# Nanobody designs against a Paenibacillus PAS domain protein

The target is a PAS domain-containing protein from Paenibacillus, and the sequence used may represent only one domain of it. The binding site lies on a helical stretch and a neighboring strand. All structures and outcomes here came from computational prediction, not from experiments.

Target sequence: MDEQLDRAPCGYVLMDDNRDVREVNATLCRLLGYEKQGICGSSFESLLTRSSQVFFQLYFLPLIKLNRSVEEMYLTLKTSSGGVLPVLLNASGAERDGGWVYDFILMPICRRMDYEQQIQQAKNASRQAREELERIEKLLKLKRDELARIQGSTPVE

Starting nanobody (VHH): QVQLVESGGGLVQAGGSLRLSCAASGSRFSRLIMGWYRQAPGKQRDFLAVILPNGGTHYADSVKGRFTISRDNAKNTAYLQMNSLKVEDTAVYYCAAVNPNEPDAPYWGQGTQVTVSS

This is the structural model for those sequences.
Amino acid sequence: MDEQLDRAPCGYVLMDDNRDVREVNATLCRLLGYEKQGICGSSFESLLTRSSQVFFQLYFLPLIKLNRSVEEMYLTLKTSSGGVLPVLLNASGAERDGGWVYDFILMPICRRMDYEQQIQQAKNASRQAREELERIEKLLKLKRDELARIQGSTPVE
Amino acid sequence: QVQLVESGGGLVQAGGSLRLSCAASGSRFSRLIMGWYRQAPGKQRDFLAVILPNGGTHYADSVKGRFTISRDNAKNTAYLQMNSLKVEDTAVYYCAAVNPNEPDAPYWGQGTQVTVSS
Repeated sequence: MDEQLDRAPCGYVLMDDNRDVREVNATLCRLLGYEKQGICGSSFESLLTRSSQVFFQLYFLPLIKLNRSVEEMYLTLKTSSGGVLPVLLNASGAERDGGWVYDFILMPICRRMDYEQQIQQAKNASRQAREELERIEKLLKLKRDELARIQGSTPVE
Repeated sequence: QVQLVESGGGLVQAGGSLRLSCAASGSRFSRLIMGWYRQAPGKQRDFLAVILPNGGTHYADSVKGRFTISRDNAKNTAYLQMNSLKVEDTAVYYCAAVNPNEPDAPYWGQGTQVTVSS
């Protein structure tokens, strides 16, 4: 593996057709907290959370076999510390020496997820404000209706 | 959210066939990725088969040629046809579903027992 790919600012994995990791770059090892020897030879799926294993099996594997590429797929990897690393996966397949291999680029997305959470929080606050305004409008209507009823039934003296 | 209910499990002799059904509710079924897993006692759930919304399928090597996944969008149901059953196929079978727009939240059924006797 050349030095540029080994230290690229994203994770790299070479997976074989048996779904075993054949190569991994230093960047991914650092991000996950594993040594290369702890990853190479193991199943790529073993690096995923259980929910991401299901998505990988149900969506990634059929899609890559049909289309030879997958772009911007969300996956969550497990770290050696017991934490998680959410990533975007880009993948392409190529035939080498009579078998298929798959190149994975894994980009951490924690900062993007923080931004998306801020947008959702703003949407929730807007919804709550709209609901409160609707409640106030209903109360004002009831008070106006009550006032009109009292004025209409009150003798002018 | 999506609720999944499996049915069709039971006792069958080796070499026999069985058809499992998975009825889905609570979401637009035609957009879901549907799959089947099984879990033998003391083991983790193993992937068996998946069918995409467009009809594309993929199978685990252990069941390829013997099992067929299908779907009926009009009935909101996925099926697993199991032929040439072996004692090793004895397990609880689970239906799974994934909305591609929410990939971190797979849905699971309760499971249905399949027992293959020799």

Residues are numbered sequentially along each chain, without an antibody numbering scheme. Each design was built on, and compared with, the best one so far, called the template.

In the starting model, the binder's Ile33, Tyr37, Phe47 and Val50 surrounded target Leu58, while its Val50, Leu52 and His58 met target Pro62. Binder Tyr37 also hydrogen-bonded to target Gln57. CDR3 lay against the target's Ser51, Val54, Phe55, Tyr59 and Tyr74, with framework Trp108 also resting on that valine.

## A96F

A96F was predicted to destabilize the complex. Binder Ala96, at the base of CDR3, had only grazed target Leu58, and with phenylalanine there the nanobody could not be placed reliably. An aromatic ring can pack well against leucine, but this one may have lacked room.

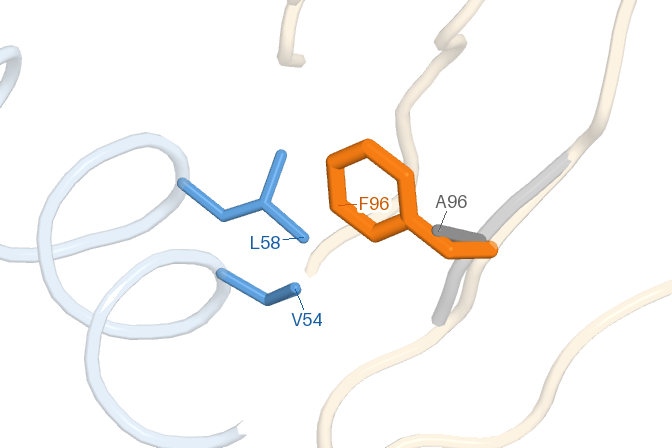
A96F overlaid on the template's pose near target Val54 and Leu58, with the old side chain gray, the new one orange and target residues blue. Here and below, any dashes link polar atoms that lie close in one sampled model; the text counts only contacts that most of the models share.

## G35N/V50I/P106R

Together, G35N/V50I/P106R destabilized the predicted complex. In the template, CDR1 Gly35 had brushed target Leu58, CDR2 Val50 had packed against target Leu58 and Pro62, and CDR3 Pro106 against target Ser51 and Val54. All three replacements added bulk, and two brought polar or charged groups to a largely nonpolar surface. The binding pose became uncertain, and no single replacement could be blamed from this design.

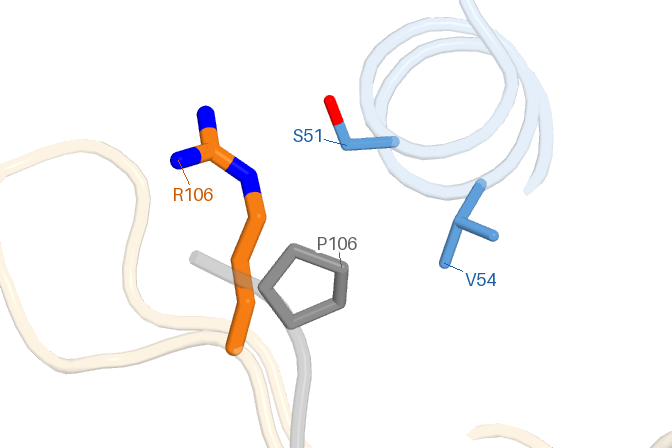
P106R superimposed on the template's pose, with target Ser51 and Val54.

## V50I

On its own, V50I was also predicted to destabilize the complex. Isoleucine kept the nonpolar, branched character of binder Val50, yet the packing against target Leu58 and Pro62 gave way to an ill-defined pose. The fit may have been too close for even one more carbon.

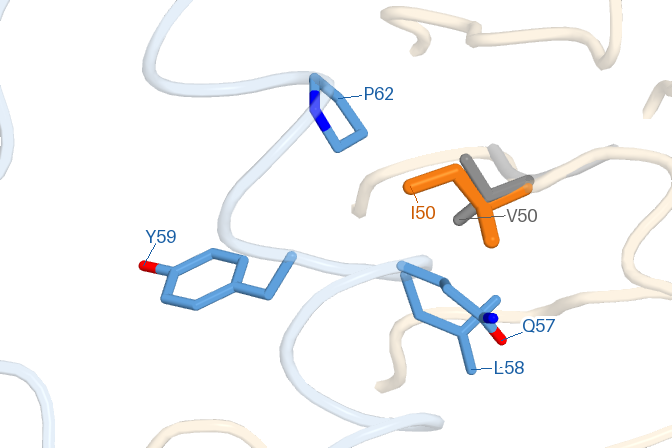
V50I laid over the template's pose beside target Gln57, Leu58, Tyr59 and Pro62.

## V98T

The prediction for V98T was a less stable complex. CDR3 Val98 had rested against target Phe55, whereas the threonine design found no dependable pose. The two side chains have nearly the same shape, so the likely cost was placing a hydroxyl where a methyl had suited the aromatic surface.

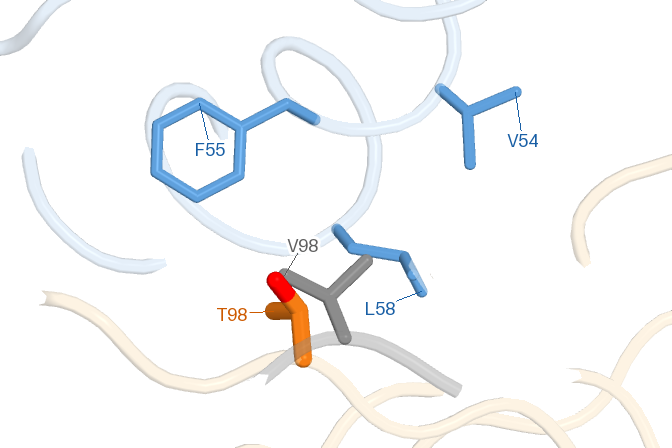
V98T with target Val54, Phe55 and Leu58.

## G35D/P103L/P106S

G35D/P103L/P106S was predicted to destabilize the complex and left its arrangement unresolved. Aspartate put a charge at binder position 35, next to target Leu58. CDR3 also lost Pro103, which had lain against target Phe55 and Tyr74, and Pro106, which had met target Ser51 and Val54. A buried charge or a looser loop could have been responsible, but the effects were not separable.

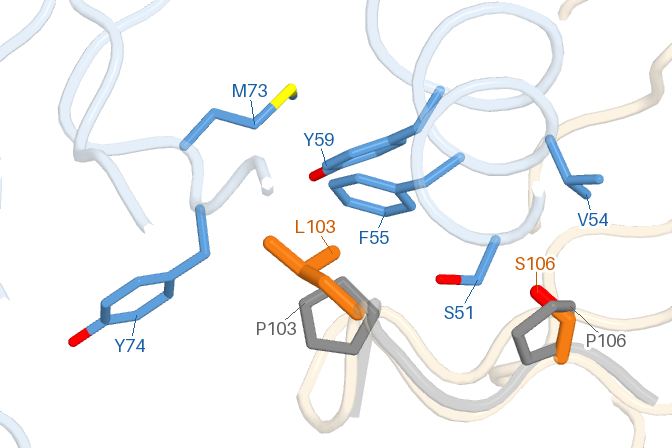
P103L and P106S overlaid on the template's pose, with target Ser51, Val54, Phe55, Tyr59, Met73 and Tyr74.

## G35I

With G35I, the modelled complex was destabilized. Isoleucine might have built on the faint contact between binder Gly35 and target Leu58, but no convincing pose emerged. Since the new side chain was nonpolar, crowding seemed a likelier cause than mismatched chemistry.

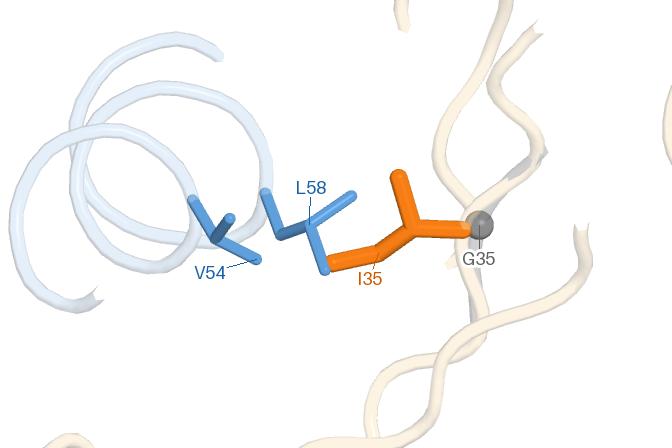
G35I superimposed on the template's pose near target Val54 and Leu58.

## P103L

P103L alone was enough to destabilize the predicted complex. Binder Pro103 had packed against the target's Phe55 and Tyr74 rings, and the leucine design had no well-defined placement. Proline both stacks well on aromatic rings and restricts the backbone, so leucine may have preserved hydrophobicity while losing the loop's shape.

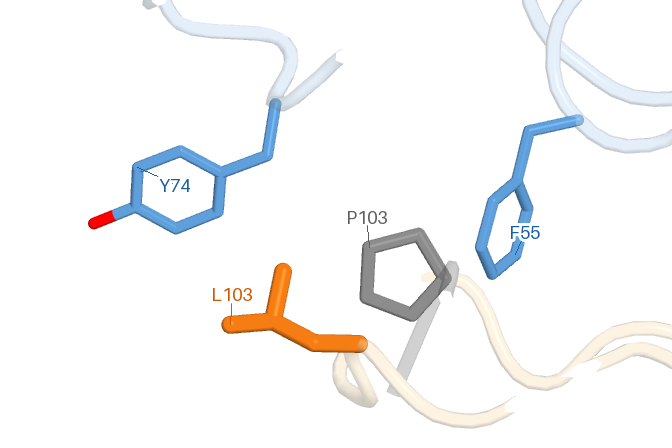
P103L beside target Phe55 and Tyr74.

## V50M

V50M was predicted to destabilize the complex. Although methionine is flexible, it yielded no trustworthy pose in place of binder Val50's contacts with target Leu58 and Pro62. Taken with V50I, this suggested a space that suited valine and nothing larger.

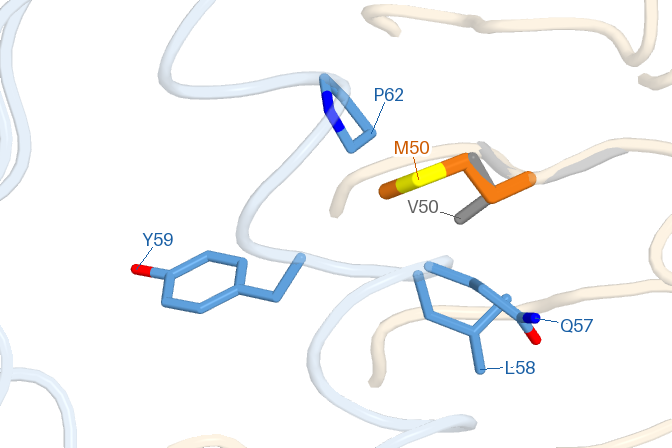
V50M laid over the template's pose, with target Gln57, Leu58, Tyr59 and Pro62.

## A96M

For A96M, the computed effect was destabilizing. The light touch of binder Ala96 on target Leu58 was again replaced by an uncertain pose. A flexible chain and a rigid ring had both fared worse than alanine, pointing to size as the problem.

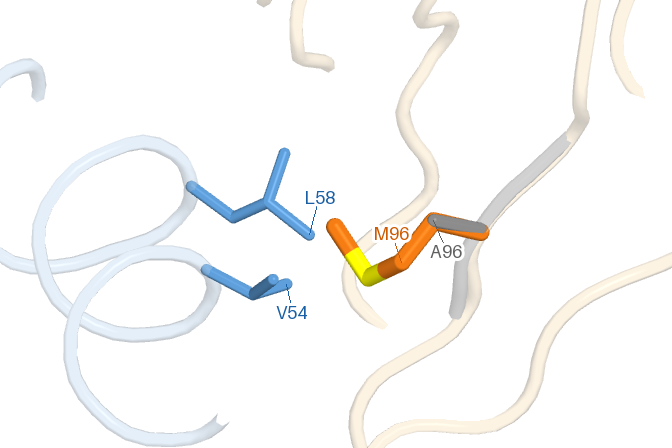
A96M overlaid on the template's pose near target Val54 and Leu58.

## L52V

L52V lowered the predicted stability of the complex. CDR2 Leu52 had packed against target Pro62, and with valine the nanobody's position was unclear. The shorter side chain may have failed to reach the proline, or its branching near the backbone may have disturbed the loop.

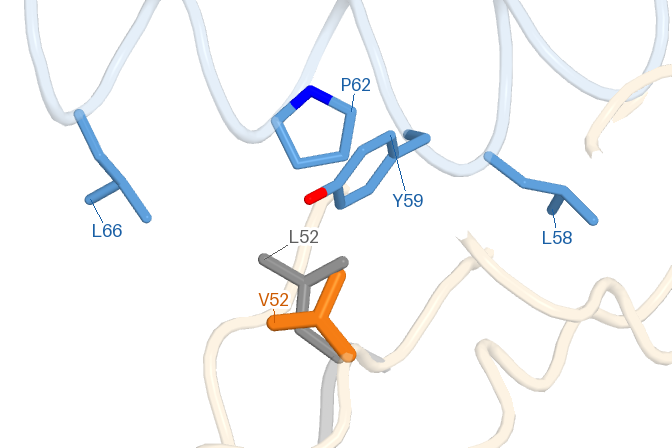
L52V superimposed on the template's pose, with target Leu58, Tyr59, Pro62 and Leu66.

## N99Y

N99Y was predicted to stabilize the complex greatly. CDR3 Asn99 had made no consistent contact with the target, and tyrosine only skimmed target Phe55. Its neighbor, binder Val98, gained packing against target Leu58. So little direct contact hardly explained so large a gain, and the tyrosine may instead have helped seat the loop. This design became the template.

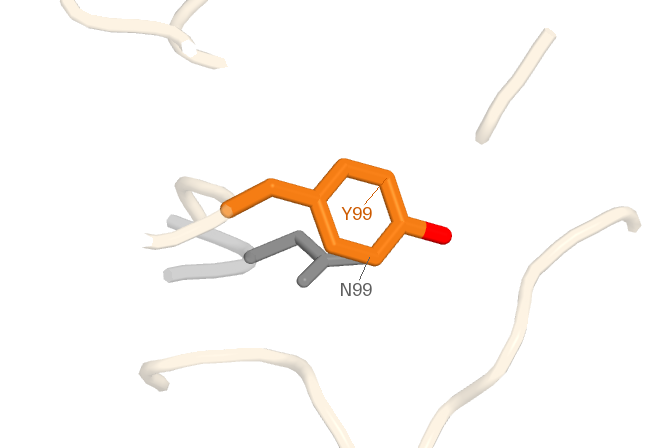
N99Y, with no target residue near enough to be drawn.

## E102D

Adding E102D further stabilized the predicted complex. At this CDR3 position, glutamate and aspartate both made only marginal contact with target Phe55, so the contacts did not account for the result. The replacement kept the negative charge on a shorter side chain, which perhaps suited the loop's turn. It was carried forward with N99Y.

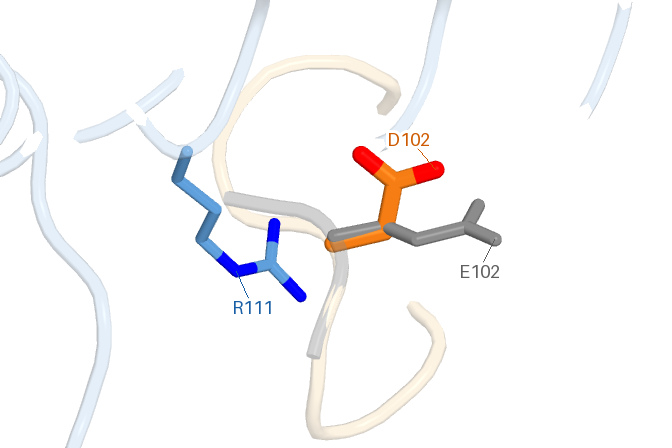
E102D with target Arg111.

## G56N

G56N left the predicted stability essentially unchanged. CDR2 Gly56 had no persistent target contact, and asparagine just reached target Leu66. A glancing contact between a polar amide and leucine probably offered little. The template kept its glycine.

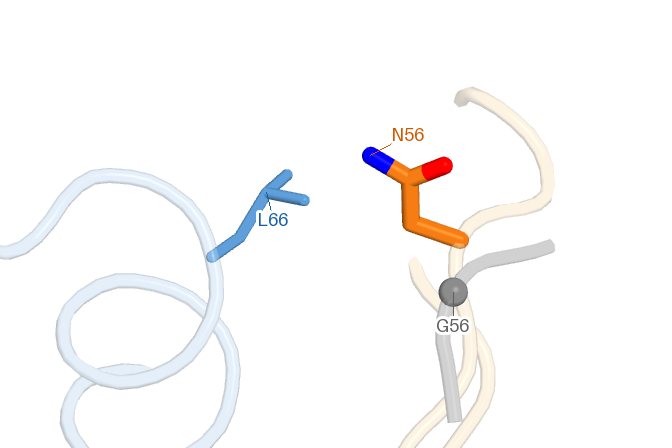
G56N near target Leu66.

## P53T/H58D/P106A

The combination P53T/H58D/P106A was predicted to stabilize the complex. In CDR2, position 53 made no lasting target contact as either proline or threonine. Binder Asp58 retained the histidine's packing against target Pro62, and added both packing and a salt bridge with target Lys65. In CDR3, Ala106 stayed on target Val54 but gave up the proline's contact with target Ser51.

Elsewhere, the backbone of binder Asp104 gained a hydrogen bond to target Ser51, while binder Tyr37 lost its hydrogen bond and packing with target Gln57. The salt bridge was a plausible contributor, as was a shift in CDR3, but none of these replacements was tested alone. All three entered the template.

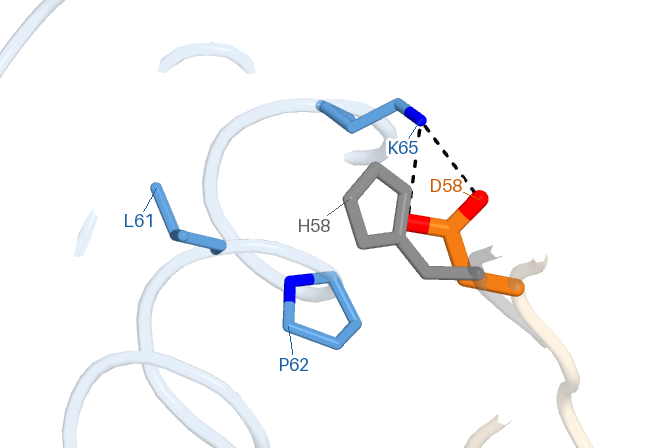
H58D with target Leu61, Pro62 and Lys65.

## G35S

G35S was predicted to destabilize the complex severely. Binder Gly35 had barely met target Leu58, yet even serine left no credible pose. Every design that replaced this glycine had fared worse, including the single changes to isoleucine and serine. The position may have had no room for a side chain, or may have needed glycine's backbone freedom.

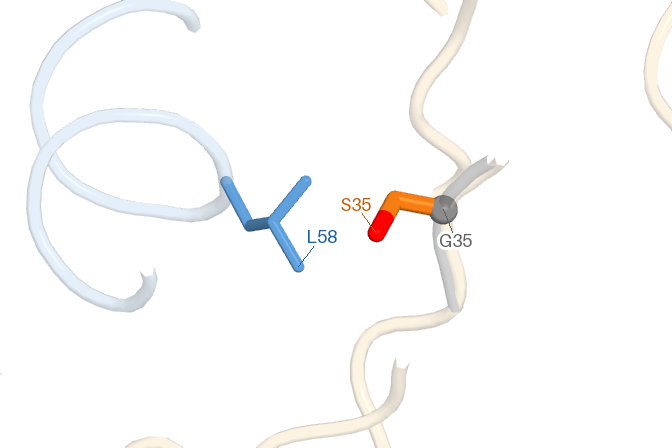
G35S laid over the template's pose beside target Leu58.

## Final design

The best design carried P53T/H58D/N99Y/E102D/P106A. Its complex was predicted to be far more stable than the starting one, with a confidently modelled interface.

Final sequence: QVQLVESGGGLVQAGGSLRLSCAASGSRFSRLIMGWYRQAPGKQRDFLAVILTNGGTDYADSVKGRFTISRDNAKNTAYLQMNSLKVEDTAVYYCAAVYPNDPDAAYWGQGTQVTVSS

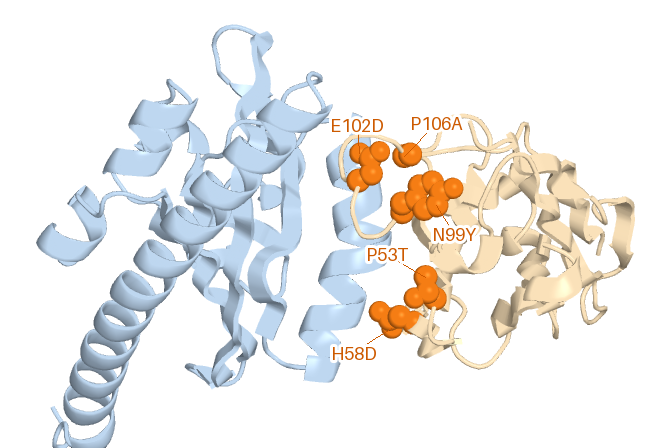
The whole final complex, with the target pale blue, the binder pale orange and side chains that differ from the start as orange spheres.

## What the target wants from a binder

The predictions favored a close nonpolar fit around target Leu58, supplied by binder Ile33, Tyr37, Phe47, Val50 and Val98. Nearby, they preferred glycine at binder position 35 and alanine at 96, so these apparent gaps were poor places to add bulk. Target Pro62 was best served by binder Val50 and Leu52, without lengthening the former or shortening the latter.

Along CDR3, the models favored nonpolar Val98 against target Phe55 and kept Pro100 against target Tyr59. Binder Pro103 lay on target Phe55, Tyr74 and Leu75, with its backbone hydrogen-bonded to target Ser52. Threonine at 98 and leucine at 103 were both disfavored. Tyrosine at 99 and aspartate at 102 were preferred despite scant direct contact, and binder Ala106 and Trp108 covered target Val54.

Polar groups suited the margins, where binder Asp58 paired with target Lys65 and binder Asp104 hydrogen-bonded to target Ser51 and Thr76, although their individual contributions were not isolated. Overall, the predictions favored varying these margins and the outward-lying CDR3 positions, while avoiding extra bulk or polarity around target Leu58.